# Side-chain replacements in a minibinder against a DUF695 protein

The target was a DUF695 domain-containing protein from Weeksellaceae, or possibly one domain of it, and the binder was a 68-residue minibinder.

Target sequence: MEVKVEFERKILNVDNYPFELLINTDLINDPTKINFNWCWYVELQKFDDDENDHLNLQRLMVEIIQKIIKITDIKITGITLYKNLYEIIFYAKEEDTQKIGGEFAEMPYELEDRENRFIKYHAKRDNDWNNVKLYFDAFTKN

Starting binder: KRREKVEIIIFFFEDEDNGDKYIIVIINDIVIVEDDDDVVEYILRTIIFFKNGRLLGVIVEFEYRRRR

Here is the predicted structure of the unmutated complex.
Amino acid sequence: MEVKVEFERKILNVDNYPFELLINTDLINDPTKINFNWCWYVELQKFDDDENDHLNLQRLMVEIIQKIIKITDIKITGITLYKNLYEIIFYAKEEDTQKIGGEFAEMPYELEDRENRFIKYHAKRDNDWNNVKLYFDAFTKN
Amino acid sequence: KRREKVEIIIFFFEDEDNGDKYIIVIINDIVIVEDDDDVVEYILRTIIFFKNGRLLGVIVEFEYRRRR
């Protein structure tokens, strides 16, 4: 099985801190948005003083994504970094909410996360994809 | 002009003989610079290998491509 995701990258300045955006801009005009009306967020902690921090975060993000895409179809819309907080953002179908929630409830016991980087997850209904509109706008507005 | 892209490719497979599960993650950090006559791509490729959920290794490669 193969999964491929491509992001455009930008760094914004928010309150004098860098706000890094990795956004799947192919989804801006995705005609299937109406079918993926639940916005899910996963928050991971970055540590500045860990020399292996980048690899540990990448591994953990991939492990989380892999566990979700094995059980459901999702739209990975982006990854953000602000003040050492990584956030993975994906949209899912309403009928998959309990399945995804169940997977996240088990993740603290299944993830290799010795440094306790996995902070939390949450989801909310977003029929119009309003929660990522500003991120998409960063790549379409002058 | 300059654009930055990140491409993530994930392969999942299982060894049929012993049931070991492997994940290969390829991350391409791509910088594209367009000049009037040239397009130049700089690619930093990170390849990460997992076996049964544990990190086996990491390979980092650099690639340069130029088109006129």
């Amino acid at each position: 099985m193969e999964v491929k995701v491509e992001f455009e990258r930008k760094i914004l300045n928010v309150d004098n801190y860098p706000f890094e955006l990795l956004i799947n801009t192919d989804l801006i005009n995705d005609p299937t948005k109406i079918n993926f009306n639940w916005c899910w967020y996963v928050e991971l902690q970055k540590f500045d003083d860990d020399e292996n921090d980048h690899l540990n975060l990448q591994r953990l993000m991939v492990e989380i994504i892999q566990k979700i895409i094995k059980i459901t179809d999702i739209k990975i819309t982006g990854i953000t970094l602000y003040k050492n907080l990584y956030e993975i953002i994906f949209y899912a179908k309403e009928e998959d909410t309990q399945k995804i929630g169940g997977e996240f409830a088990e993740m603290p016991y299944e993830l290799e996360d010795r440094e306790n980087r996995f902070i939390k997850y949450h989801a909310k209904r977003d029929n119009d994809w309003n929660n990522v509109k500003l991120y998409f706008d960063a790549f379409t507005k002058n | 002009k300059r654009r930055e892209k990140v491409e993530i490719i994930i392969f999942f497979f299982e060894d049929e003989d012993n049931g070991d599960k492997y994940i290969i993650v390829i991350i391409n950090d791509i910088v594209i610079v367009e000049d009037d006559d040239d397009v130049v791509e700089y690619i930093l490729r990170t390849i990460i290998f997992f076996k049964n959920g544990r990190l086996l290794g990491v390979i980092v490669e650099f690639e340069y491509r130029r088109r006129r």

The site combined a target strand, Met1 to Arg9, with nearby Leu22 and a helical surface running from Leu55 to Lys70. The binder's first strand paired with the target strand through backbone hydrogen bonds, while side chains from several binder strands reached the helical surface.

All structures and binding effects here were computed rather than measured, and may be mistaken. Each trial made replacements in the best design so far, called the template, and was compared with it.

## 1. Ile8Leu + Ile10Phe

Both isoleucines sat on the binder's first strand, Ile8 against target Phe7 and Ile10 against target Val62. Together, the replacements were expected to raise affinity for the target, and the variant became the template.

Both positions kept their backbone hydrogen bonds. Leu8 lost the Phe7 contact, but Phe10 reached target Val3, Val62 and Ile65, and the backbone of binder Gly53 gained a hydrogen bond to target Arg59. The ring may have filled the nonpolar space between strand and helix better, although this trial did not separate the replacements.

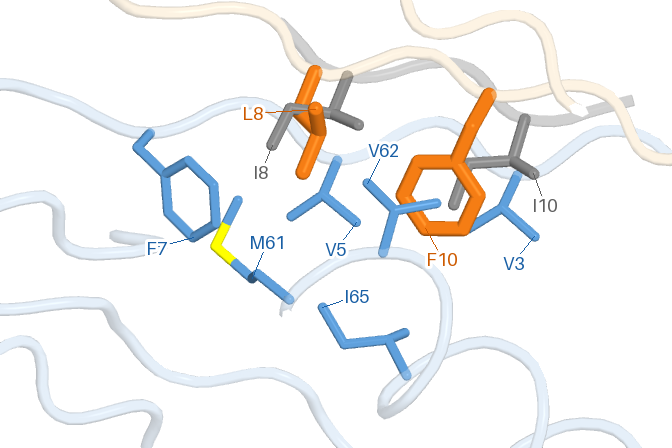
Ile8Leu + Ile10Phe, with old side chains in gray, new ones in orange, and target residues including Val3, Phe7, Val62 and Ile65 in blue. The close-ups each come from a single predicted structure, whose polar contacts are dashed; the text follows the consensus of the predictions, so the two can differ.

## 2. Glu7Asn

Binder Glu7, on the first strand, lay against target Glu6, bringing two negative charges close together. For predicted binding, the replacement was inconsequential, and the template stayed.

Asn7 formed a hydrogen bond to Glu6. Removing a like-charge pair can help, but water may already have screened much of this repulsion.

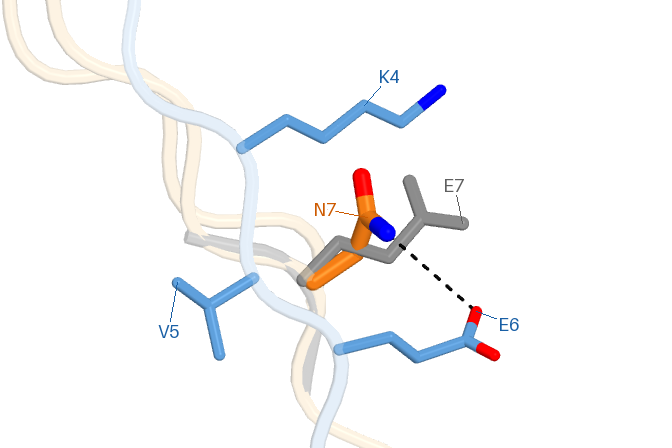
Glu7Asn beside target Lys4, Val5 and Glu6.

## 3. Phe50Thr

Phe50, on the binder's third strand, rested on target Arg59. The thing to know about this replacement is that it left the modelled interaction about as strong as before. It was not kept.

The smaller Thr50 made no consistent target contact, and packing shifted elsewhere, with gains and losses. The phenyl ring had apparently contributed little.

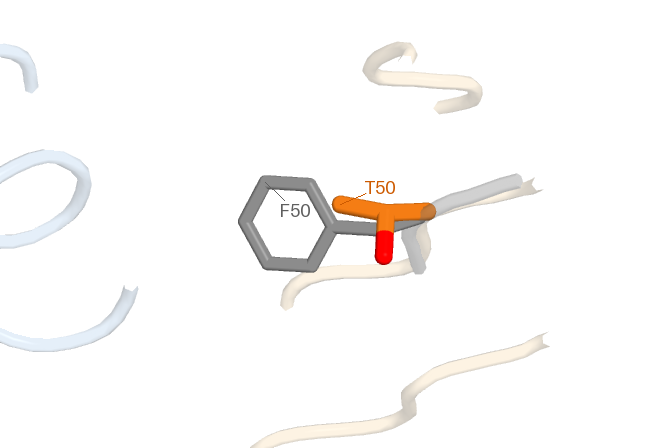
Phe50Thr, with the old binder laid onto the new pose and no target residue near enough to draw.

## 4. Glu4Leu + Lys5Asn

Early in the first strand, binder Glu4 held target Arg9 through backbone hydrogen bonding and a salt bridge, while binder Lys5 only grazed target Glu6 to Arg9. With these replacements, binding was predicted to be poorer, so the template stayed.

The variant could not be placed reliably on the target. Leucine cannot form a salt bridge, which suggested one cause, but Asn5 could also have been responsible.

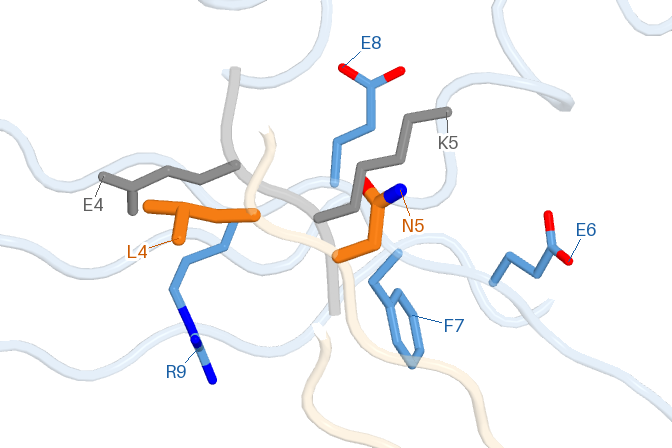
Glu4Leu + Lys5Asn near target Glu6, Phe7, Glu8 and Arg9.

## 5. Phe10Tyr

Binder Phe10 lay among target Val3, Val62 and Ile65. When the binder took on tyrosine there, its computed engagement with the target was impaired, and phenylalanine was retained.

Tyr10 kept the backbone bond and the packing against both valines but lost Ile65, and binder Phe12 lost its packing on target Met1. The added hydroxyl probably fitted badly in these nonpolar surroundings, since burying a polar group without a partner is costly.

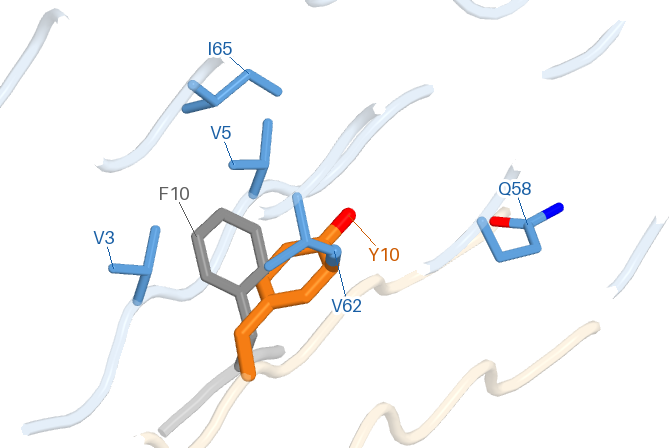
Phe10Tyr among target Val3, Val5, Gln58, Val62 and Ile65.

## 6. Lys5Asn + Val25Tyr + Leu55Ala

Binder Lys5 skimmed the target strand, second-strand Val25 pressed on target Val62, and fourth-strand Leu55 brushed the target's own Leu55. This combination was expected to lower affinity and was set aside.

No dependable bound arrangement emerged, so contacts could not explain the result. Tyrosine may have been too bulky beside Val62. Lys5Asn had also appeared in trial 4, but neither trial isolated it.

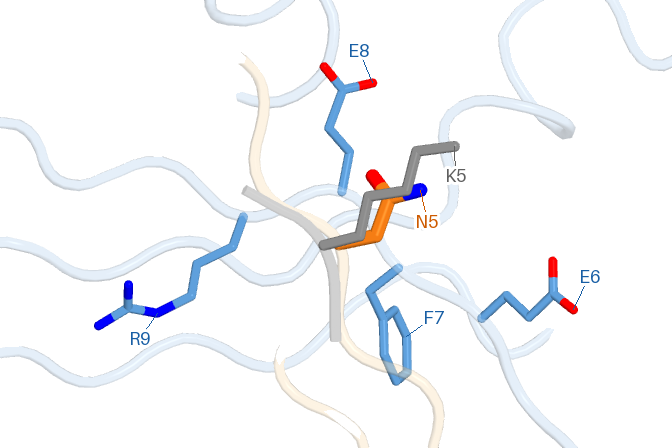
Lys5Asn beside target Glu6, Phe7, Glu8 and Arg9.

## 7. Glu4Phe + Phe10His + Ile48Leu

In the template, Glu4 formed the salt bridge with target Arg9, Phe10 touched target Val3, Val62 and Ile65, and third-strand Ile48 met target Leu55. For predicted binding, these replacements were very harmful, and none was kept.

The variant's position on the target was uncertain. Losing a charge pair while putting polar histidine into a hydrophobic patch could account for the large decline, though each replacement's share remained unknown.

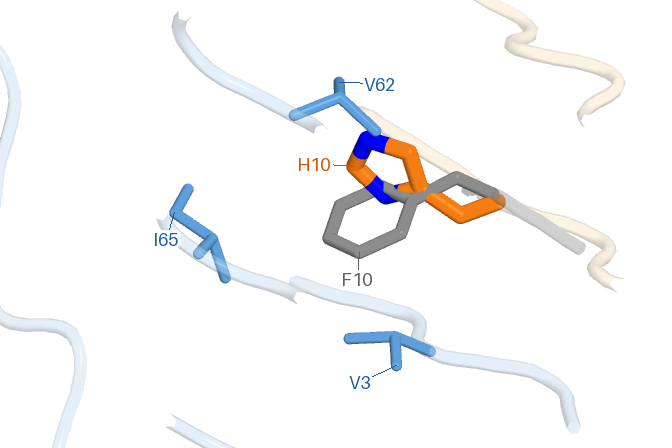
Phe10His, with the variant laid onto the earlier design's pose, near target Val3, Val62 and Ile65.

## 8. Phe11Lys

Phe11, on the binder's first strand, lay against target Glu2. The point to note is that lysine strengthened the modelled interaction, giving a new template.

Lys11 still packed against Glu2. A positive side chain plausibly suited this acidic neighbour better than a phenyl ring, although no salt bridge appeared. Packing also shifted along the strand: for example, binder Ile9 gained target Glu2, while binder Phe10 lost its packing on target Val3.

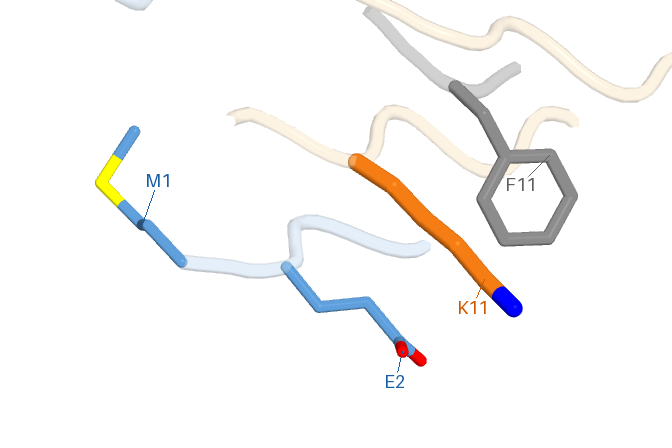
Phe11Lys next to target Met1 and Glu2.

## 9. Val40Asp

Val40, on the binder's third strand, had no lasting contact with the target. With aspartate there, binding was likely to be poorer according to the prediction, and valine stayed.

Asp40 made no lasting contact either, and the packing shifts along the first strand offered no clear explanation. Aspartate favors strands much less than valine does, so it may have unsettled the binder's own sheet.

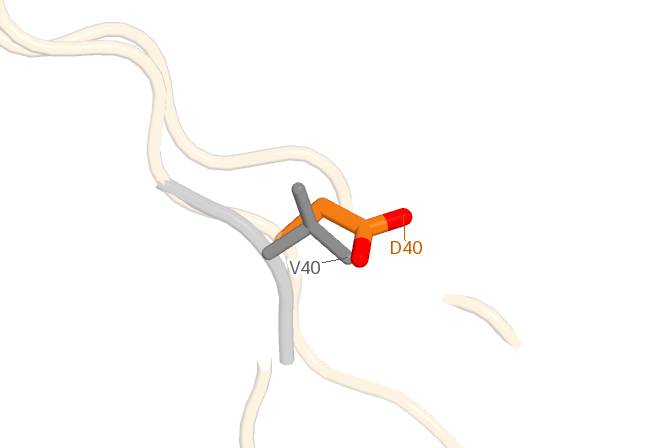
Val40Asp, with the old binder laid onto the new pose and no target residue close enough to show.

## 10. Ile23Val

Ile23, on the binder's second strand, touched target Gln66. When the binder took on valine, its predicted engagement was preserved, and the template was unchanged.

Val23 still reached Gln66, suggesting that isoleucine's extra carbon was dispensable.

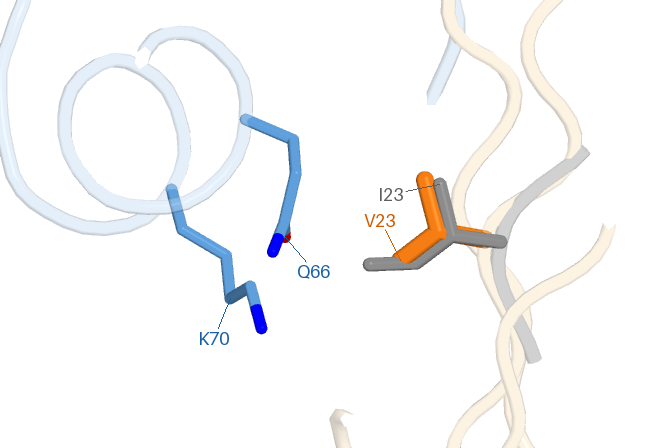
Ile23Val near target Gln66 and Lys70.

## 11. Val6Leu + Val58Glu

Binder Val6 paired with the backbone of target Phe7 and nestled against that residue and Leu22, while fourth-strand Val58 touched target Leu55. These replacements were expected to leave affinity intact and were not carried forward.

Leu6 kept the same partners. Glu58 traded its packing for a salt bridge with target Arg59, and binder Lys5 gained one with target Glu8. Gains and losses may have cancelled, and exposed salt bridges often add little because water competes for both charges.

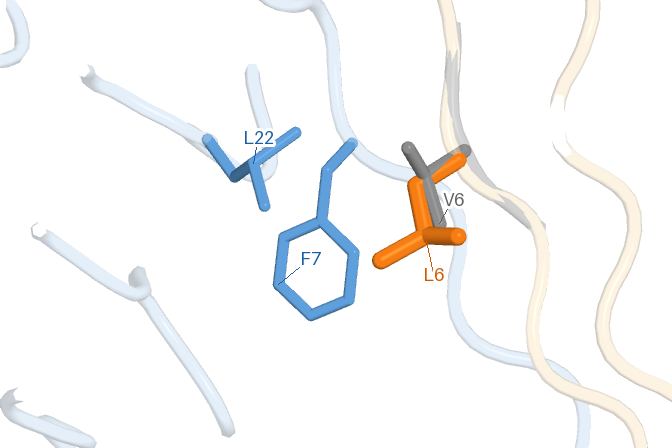
Val6Leu against target Phe7 and Leu22.

## 12. Ile23Val + Phe50Tyr

In this template, binder Ile23 touched target Gln66 and binder Phe50 rested on target Val62. For computed binding, the pair was beneficial, and both entered the template.

Tyr50 lay against target Glu63 and hydrogen-bonded to it. Val23 only brushed target Gln66 and Lys70, and binder Val58 lost target Leu55. Because Ile23Val alone had made little difference to the same template, tyrosine probably supplied the gain, perhaps with help from valine. Unlike at position 10, the added hydroxyl here had a polar partner.

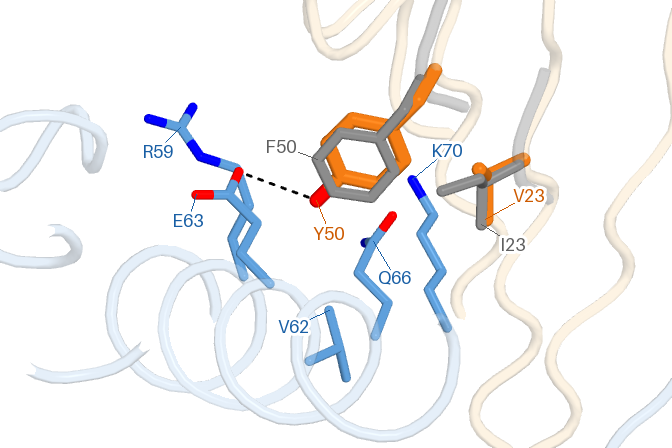
Ile23Val + Phe50Tyr facing target Arg59, Val62, Glu63, Gln66 and Lys70.

## 13. Glu4Gln + Phe12Tyr

At opposite ends of the paired strand, binder Glu4 formed its salt bridge with target Arg9, and binder Phe12 contacted target Met1, Gln66, Ile69 and Lys70. The thing to know about these replacements is that they weakened the predicted interaction, so both were dropped.

Gln4 hydrogen-bonded to Arg9 but lacked the charge for a salt bridge. Tyr12 kept Met1 and Ile69 but lost Gln66 and Lys70. Backbone pairing survived, so either side-chain loss, or both, may have been the cause.

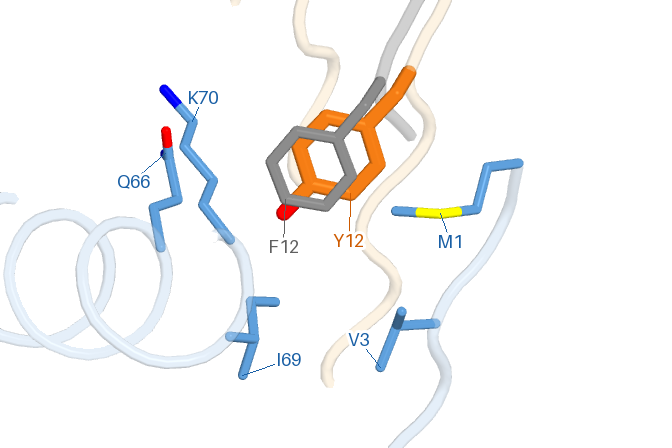
Phe12Tyr among target Met1, Val3, Gln66, Ile69 and Lys70.

## 14. Phe10Val

Binder Phe10 by now spanned target Val62, Ile65, Gln66 and Ile69. With valine in its place, binding was predicted to be far poorer, and the template stayed.

Val10 kept its backbone bond to target Val3 but reached only Ile69 on the helix. Binder Leu8 shifted from target Phe7 to Ile65, and binder Tyr50 lost its hydrogen bond to target Glu63. Valine was probably too small to fill the space, with effects that spread across the interface.

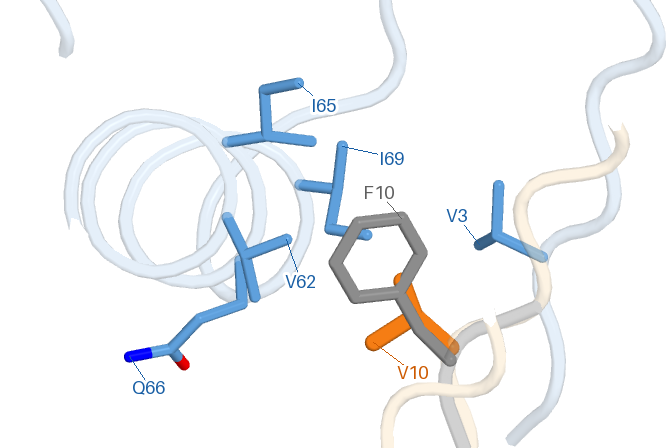
Phe10Val with target Val3, Val62, Ile65, Gln66 and Ile69.

## 15. Asn18Thr + Lys21Pro + Glu41Ile

Binder Asn18 lay in a loop, Lys21 on the second strand and Glu41 on the third, none in steady contact with the target. When the binder took on all three replacements, its predicted engagement was enhanced, and this became the template.

The new residues also stayed off the interface, though binder Lys5 gained a salt bridge with target Glu8. That bridge had appeared without a net benefit in trial 11, so contacts did not readily explain the result. Proline's rigidity or isoleucine's preference for strands may have steadied the fold.

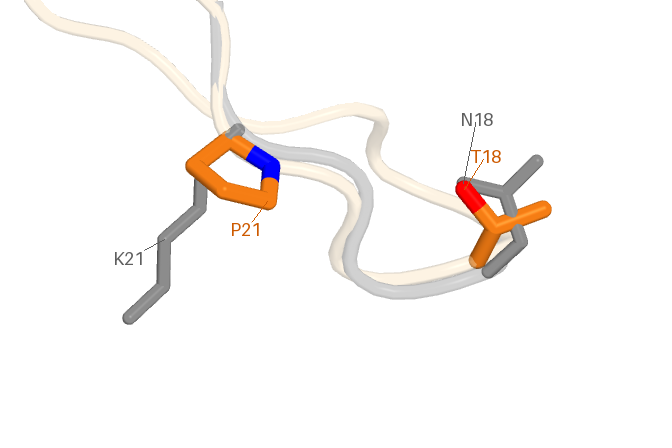
Asn18Thr + Lys21Pro, with no target residue near enough to draw.

## 16. Phe10Ile + Lys11Ile

Binder Phe10 covered target Val62, Ile65, Gln66 and Ile69, and binder Lys11 lay against target Glu2. These replacements were expected to lower affinity, and the template was retained.

Ile10 kept Gln66 and Ile69 but lost Val62 and Ile65, and binder Leu8 lost target Phe7. Ile11 still touched Glu2, without a complementary charge. Reduced coverage of the helix fitted the lesson of trial 14, but either replacement could have contributed.

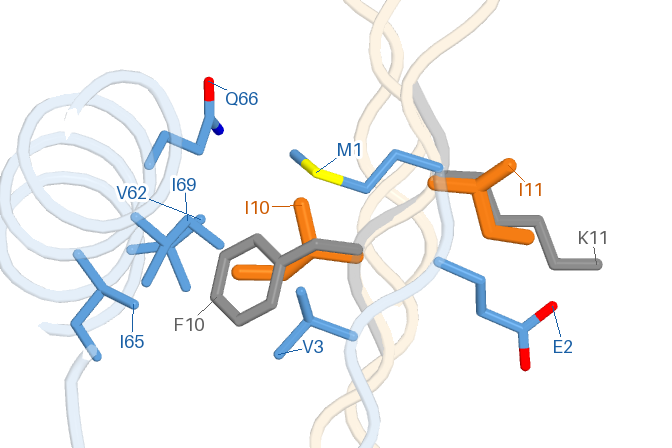
Phe10Ile + Lys11Ile with target residues including Glu2, Val3, Val62, Ile65, Gln66 and Ile69.

## The resulting design and its lessons

The best design came from trial 15 and was predicted to bind far better than the start. It carried Ile8Leu + Ile10Phe + Phe11Lys + Asn18Thr + Lys21Pro + Ile23Val + Glu41Ile + Phe50Tyr, and its interface was modelled with confidence.

Final binder: KRREKVELIFKFFEDEDTGDPYVIVIINDIVIVEDDDDVVIYILRTIIFYKNGRLLGVIVEFEYRRRR

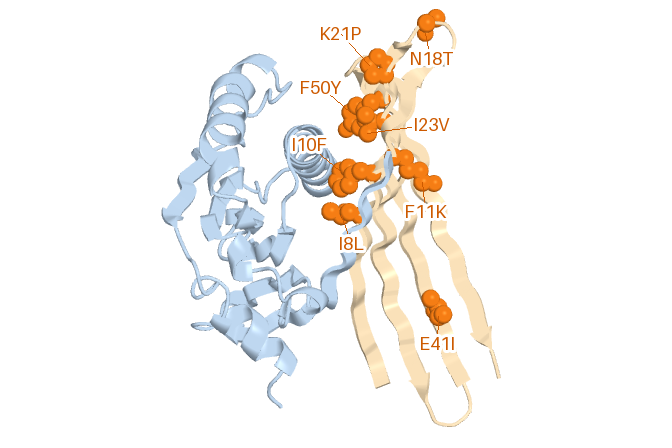
The whole final complex, with the target in pale blue, the binder in pale orange and side chains that differ from the start as orange spheres.

The predictions favored a binder strand whose positions 4, 6, 8, 10 and 12 paired with the backbone of target Arg9, Phe7, Val5, Val3 and Met1. The clearest side-chain preference was a large, nonpolar ring at position 10, set against the target helix. Phe12 extended that packing, aliphatic residues at 6 and 8 covered target Phe7, and binder Val25 and Ile27 met target Val62.

Around this core, the favored design matched polar partners: binder Glu4 with target Arg9, Lys11 with target Glu2, and Tyr50 with target Glu63. Binder positions 6, 7, 23 and 58 tolerated the alternatives tried.

The predictions argued against smaller or more polar residues at position 10, and against aspartate at position 40, even though it lay away from the interface. More tentatively, since these changes came only in combinations, they discouraged removing the charges at positions 4, 5 and 11 or placing tyrosine at 12 or 25.